The target is the TipAS antibiotic-recognition domain-containing protein of Pediococcus acidilactici.

Target sequence: MEVANQHYLALSEAQLQKADALEKELGTLLREALTQNSDATTAAIFTAHQEWLKIMVGKQYSPAYHQNLAQMYQADERFQRHYDELAGQRGAGQLLSEVILTKLR

Starting nanobody, numbered sequentially: EVQLVESGGGLVQPGGSLRLSCAASDYTISFYDMGWYRQAPGKGREFVAAISRGGSTDYADSVKGRFTISRDNSKNTVYLQMNSLRAEDTAVYYCAAYHLELKLAAYWGQGTQVTVSS

Predicted starting complex, target first:
């Protein structure tokens, strides 16, 4: 059965390290944006999350997949909590959702 | 690909009950966490209830004790039993499939209308 979690389990060590680095970068960017946002920071947030998602889901990535995931982030605090912890500040997950949905409108 | 179809919505009086169903078009829901969300006019979608792959449940405070989520993997279906309905429960109810731990796989249904009115 080929589902998103089977793709994840097949990732190389290099892909996992890059995904980790992108999440750390995303946390830093989200914290910066919550304090003082800019068009450059907003663009970097979107790019980092998109690159992370392309690693994590491979060929399943599409703009529609990305939008659906962002809707879930907006609707469900359990998803937001991960990004708030990465950024060290509440509101990061909501901001991430807003950036994605705005960029892919 | 998971395709989700909700049913069981309708018009009901306050204090009444409805049971929502969410059927997937294949047998993959056993690998997904499942949830119910709702959207009232002019508002964003909000969390209602979730059930993990392992059967653990979680509820929004506003529905605890009134709503029960369940799953039947053999029928590829998730249910939401809604009791003691109130006017504020009026919304379009959406089913979703996702992986909470991975923060991935957000598939949404088209929604079913629930209207609670006297």

All structures and binding outcomes here are computed predictions, not measurements.

The first step applies Y98I+L104R+Y107T to the binder's CDR3 loop. Y98 rests against target M72 and F79 and hydrogen-bonds to R78, L104 lies on target W52, M56 and V57, and Y107 grazes target Q60. Predicted binding falls far behind that of the parent sequence, the best design so far, which is retained until a variant beats it. The variant cannot be placed reliably, but a charge facing the nonpolar patch at W52 is a plausible liability.

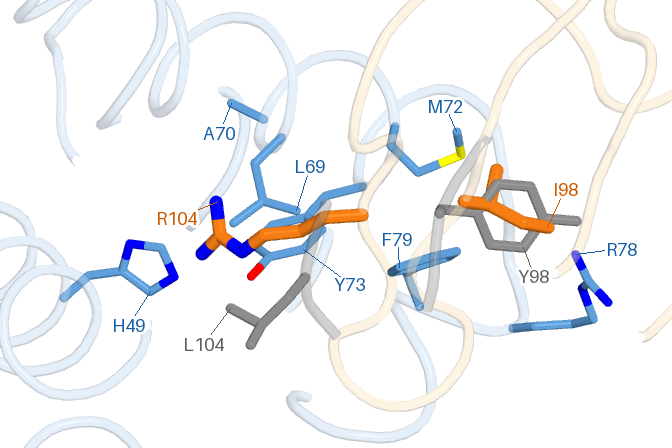
L104R and Y98I, overlaid on the parent pose near target M72, R78 and F79, with old side chains gray, new ones orange and target residues blue. Throughout, dashed lines are the polar contacts of just the one model drawn; the discussion ignores those that don't recur across predictions.

Step 2 is F31H+L104M. In CDR1, F31 touches target M1, while L104 covers the W52 patch. The variant is predicted to be affinity-lowering. H31 meets target E2 instead, and M104 keeps only target M56, suggesting that flexible methionine fills the patch less well.

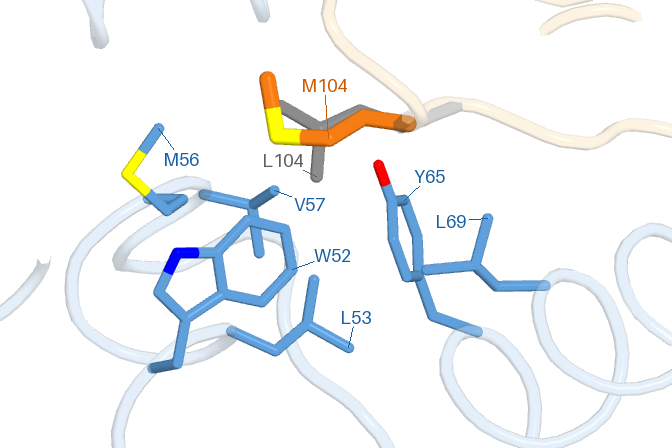
L104M beside target W52, M56 and V57.

Step 3, H99A+K103T, replaces a histidine that brushes target N5 and F79 and a lysine that leans on target H82. The variant is expected to bind much less tightly than the parent sequence. No dependable structure emerges, so contacts cannot explain the loss.

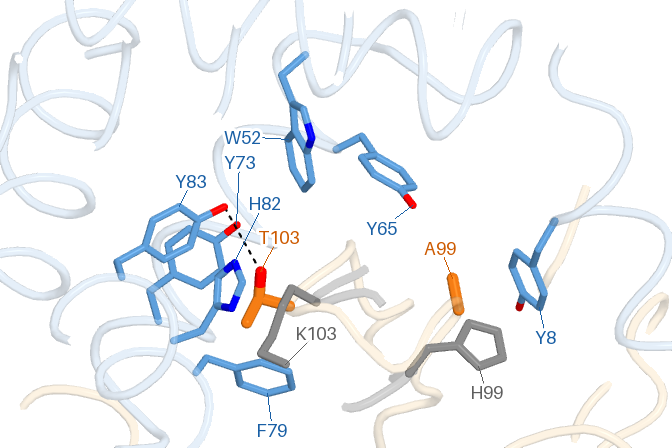
K103T and H99A with target Y8, F79 and H82.

Step 4 introduces Y32F+H99F+L104F. Y32 in CDR1 has no stable partner, H99 makes only glancing contact, and L104 occupies the W52 patch. Under these changes, modelled affinity drops sharply. F32 and F99 both reach target Y8, F99 also meets target N5, and F104 retains leucine's partners. Binder R45 gains target A75 as binder W108 loses target Q71. These contacts do not readily account for the drop.

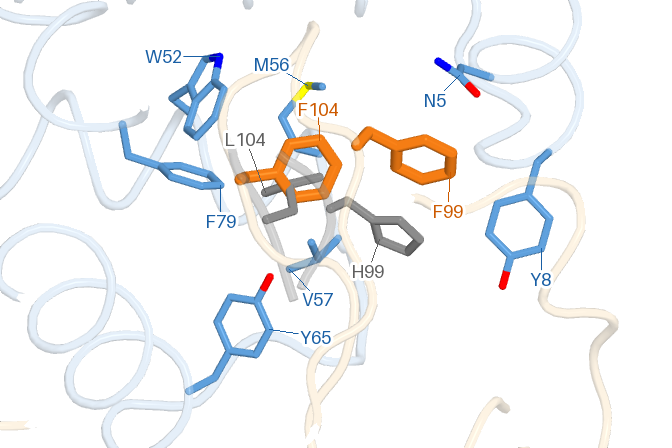
L104F and H99F near target N5, Y8, W52 and M56.

Step 5, Y98I+L104I, alters the residues facing target M72 and F79 and the W52 patch, respectively. For predicted binding, the pair is strongly detrimental. The binder's placement is uncertain. Losing the ring at 98, or branching close to the backbone at either site, may spoil the fit.

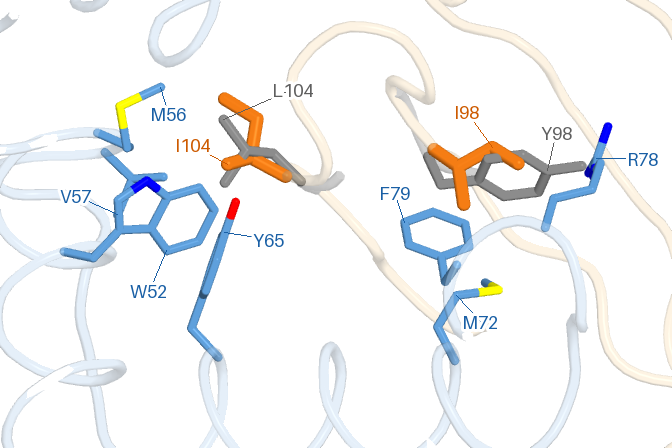
L104I and Y98I with target W52, M56, M72 and F79.

Step 6 is K103R+A105L. K103 contacts target H82, and A105 makes a backbone hydrogen bond to target Y65. The mutant is expected to bind more avidly than the parent sequence, and both changes are carried forward. R103 forms a salt bridge with target E23, hydrogen-bonds to H82, makes a backbone hydrogen bond with Y73, and nestles among Y73, F79, H82 and Y83. L105 keeps its hydrogen bond and adds packing against target Y65, N68, L69 and M72, although binder W108 loses target Q71. Arginine's flat, charged tip probably suits an aromatic pocket containing an acid, while leucine may fill space that alanine leaves empty. Their contributions cannot be separated here.

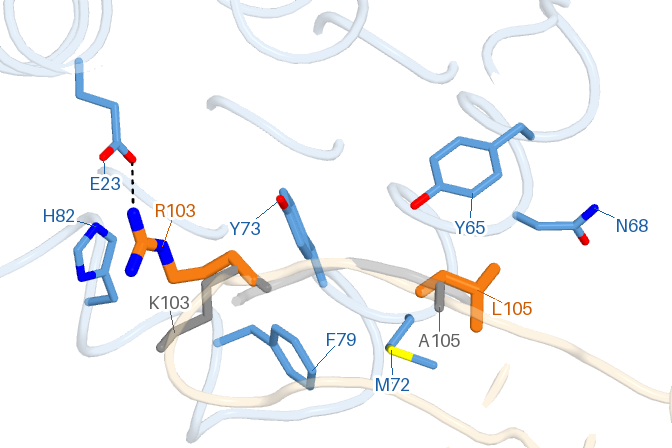
K103R and A105L among target E23, Y65, M72, Y73 and H82.

Step 7 applies A50G+Y98L+Y107F to this new parent sequence. A50 in CDR2 skims target R78, Y98 engages target M72, R78 and F79, and Y107 has no lasting contact. Computed binding trails that of the parent by a wide margin. The binder shifts: L98 keeps only target F79, G50 has no steady partner, and F107 reaches target A4, Q60 and Y65. Binder R103 gains a salt bridge to target D20 but loses its bond to Y73, and binder L100 leaves target R78 and F79. The ring at 98 may help hold the loop in place.

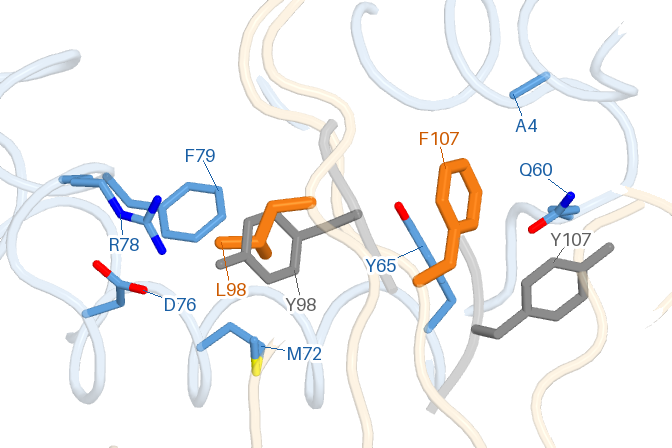
Y98L and Y107F with target A4, Q60, Y65 and F79.

Step 8 is L100F+R103Y+Y107W. L100 lies against target R78 and F79, R103 fills the aromatic pocket, and Y107 lacks a regular partner. The variant is predicted to be strongly affinity-lowering. F100 keeps the same neighbors and W107 gains none, while Y103 retains only packing with target F79 and H82. Loss of arginine's salt bridge and hydrogen bonds is a likely cost.

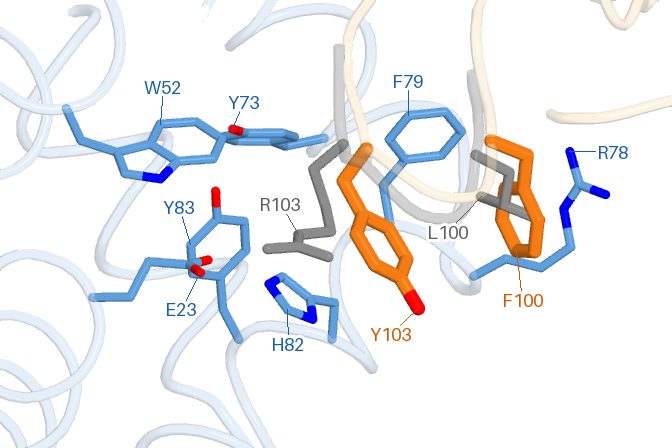
R103Y and L100F near target E23, R78, F79 and H82.

Step 9, H99Y+R103A+Y107P, changes the arginine paired with target E23 and two residues that make little or no contact. The variant is expected to bind far less tightly than the parent sequence. It finds no well-defined position. Alanine presumably leaves the pocket empty, and proline may distort the loop.

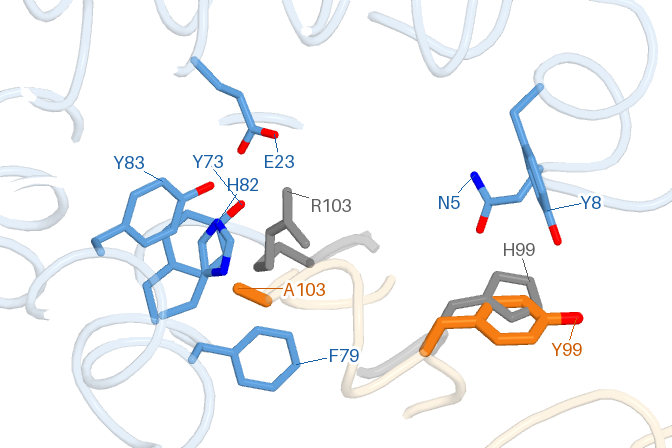
R103A and H99Y, overlaid on the parent pose near target Y8, E23 and H82.

Step 10, R103M+L104F, replaces the occupants of the aromatic pocket and the W52 patch. Under this pair, predicted affinity falls steeply. M103 keeps the aromatic neighbors and the backbone bond with target Y73, but loses the E23 salt bridge and H82 hydrogen bond. F104 holds the patch and adds target Y8 and a backbone bond to Y65. Packing apparently cannot replace arginine's polar interactions, though phenylalanine may also fit poorly.

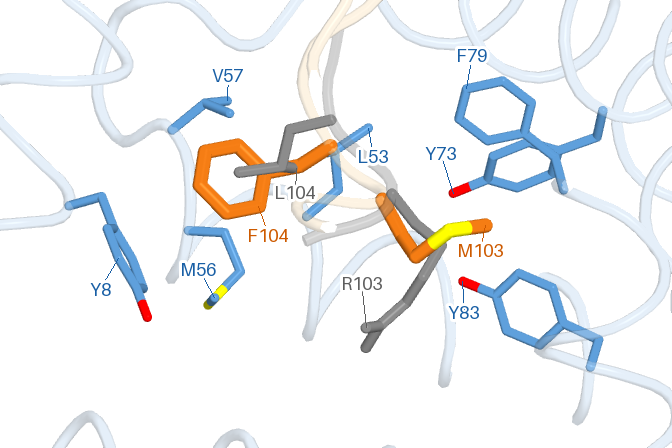
R103M and L104F with target Y8, M56, Y73 and F79.

Step 11 is R103K+A106L. R103 reaches through the pocket to target E23, whereas A106 has no consistent contact. For modelled binding, the combination is detrimental. K103 touches only target H82, and L106 just brushes target Y65. Since lysine is also positive, arginine's reach and shape seem to matter, although L106 may share the blame.

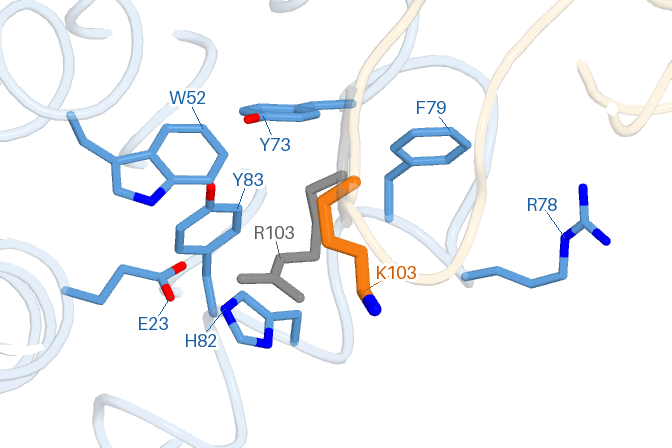
R103K beside target E23, Y73 and H82.

Step 12 makes L104P+L105F. L104 covers the W52 patch, and L105 sits among target Y65, N68, L69 and M72. The mutant is predicted to bind less avidly than the parent sequence. P104 keeps only target W52, F105 trades its site for target V57, and binder R103 gains target W52 but loses Y73. Proline's rigidity or phenylalanine's bulk probably rearranges this stretch.

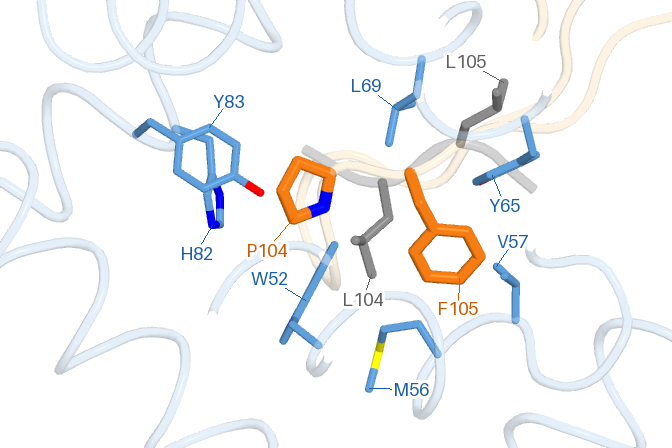
L104P and L105F near target W52, V57 and Y65, with the parent overlaid on the new pose.

Step 13 is Y98D+L105M+Y107N. Y98 contacts target M72, R78 and F79, L105 lies along the helix bearing target Y65, and Y107 has no firm partner. Predicted binding lags far behind that of the parent sequence. D98 retains only target F79, M105 loses packing against target Y65, and N107 grazes target N68. Binder R103 also loses target F79. A short, charged side chain at 98 likely suits this largely nonpolar surface poorly.

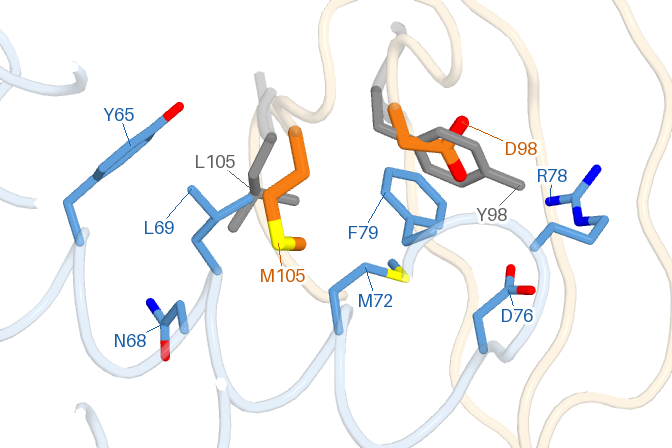
L105M and Y98D with target Y65, M72 and F79.

Step 14, Y98F+R103I, replaces the tyrosine bonded to target R78 and the arginine paired with target E23. The variant is computed to be affinity-lowering. F98 loses its hydrogen bond but stays against target M72 and F79. I103 touches target W52, H82 and Y83 without polar bonds. Either change could be responsible, though the earlier losses at 103 point toward isoleucine.

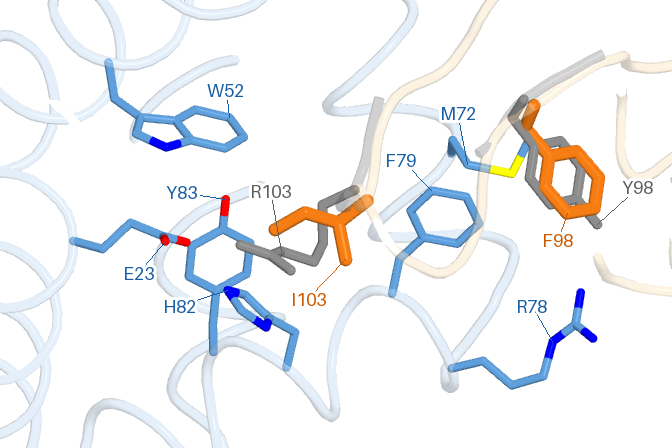
R103I and Y98F near target E23, M72, R78 and H82.

Step 15 introduces L100V+L104E. L100 rests on target R78 and F79, and L104 on the W52 patch. The variant is expected to bind much less tightly than the parent sequence. It docks differently, with V100 on target W52 and M56 and E104 in a salt bridge with target R78. The nonpolar patch plausibly rejects the charge, and the new salt bridge does not appear to compensate.

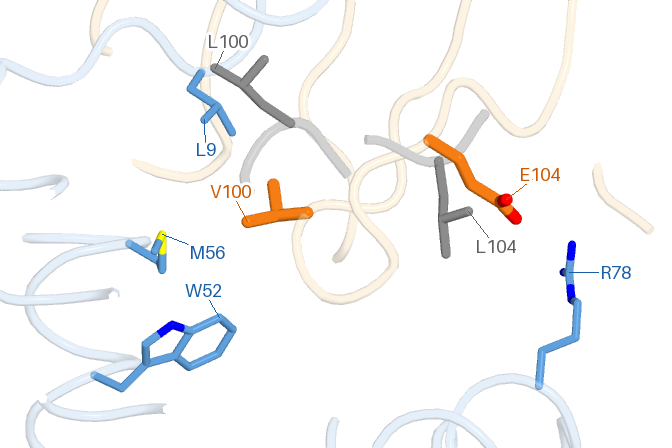
L104E and L100V near target W52, M56 and R78, with the parent overlaid on the new pose.

Step 16 is S56R+R103K+L105V. S56 in CDR2 has no stable contact, R103 occupies the pocket, and L105 lines the Y65 helix. Under these changes, computed affinity goes down greatly. R56 finds no partner, K103 keeps only target F79 and H82, and V105 exchanges packing with target Y65 and N68 for F79. Binder L104 loses target M56. Shortening both 103 and 105 may loosen the whole segment.

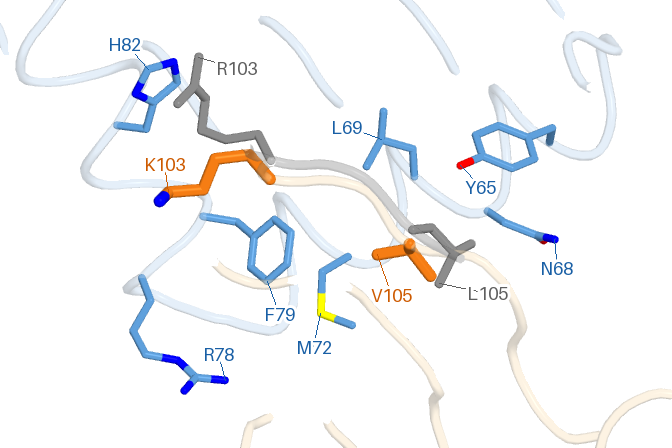
R103K and L105V with target Y65, L69, F79 and H82.

Step 17 makes Y98F+H99N+A106G. Y98 lies on target M72 and F79 and bonds to R78, H99 skims target N5 and F79, and A106 has no regular partner. For predicted binding, the set is beneficial, and all three changes are kept. F98 preserves the packing without the hydrogen bond, N99 keeps the same faint contacts, and G106 brushes target Y65. The hydroxyl at 98 thus seems dispensable, but the contacts do not explain the gain or single out one change.

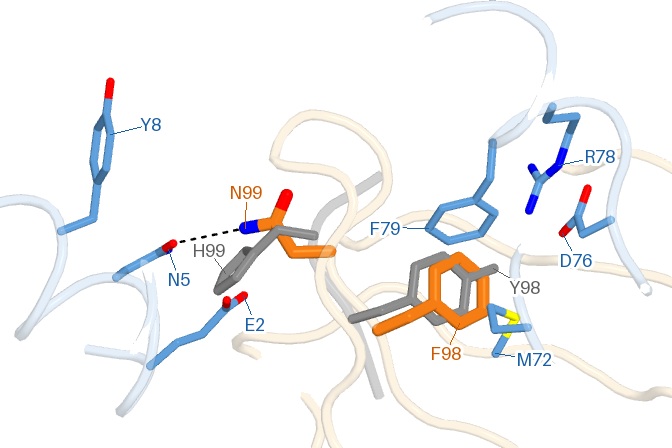
Y98F and H99N near target N5, M72, R78 and F79.

The best design overall carries Y98F+H99N+K103R+A105L+A106G and is predicted to bind far better than the starting nanobody.

Final sequence: EVQLVESGGGLVQPGGSLRLSCAASDYTISFYDMGWYRQAPGKGREFVAAISRGGSTDYADSVKGRFTISRDNSKNTVYLQMNSLRAEDTAVYYCAAFNLELRLLGYWGQGTQVTVSS

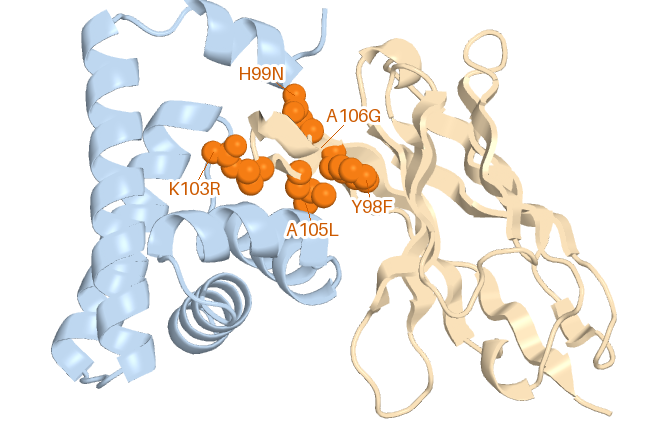
The final complex, with the target pale blue, the binder pale orange and side chains that differ from the start as orange spheres.

The predictions favor a binder whose CDR3 combines nonpolar packing with one well-placed charge. They prefer arginine at 103, reaching target E23 among Y73, F79, H82 and Y83; leucine at 104, on target W52, M56 and V57; leucine at 105, along target Y65, N68 and L69; and an aromatic ring at 98, over target M72 and F79. Binder L100 and L102 extend this surface, supported by framework residues Y37, R45, F47 and W108, while the peripheral positions 99 and 106 accept smaller residues.

Because every step combines changes, these preferences remain inferences. With that caution, the predictions argue against removing the ring at 98, replacing R103 even with lysine, or putting a charge, a proline or even another nonpolar shape at 104.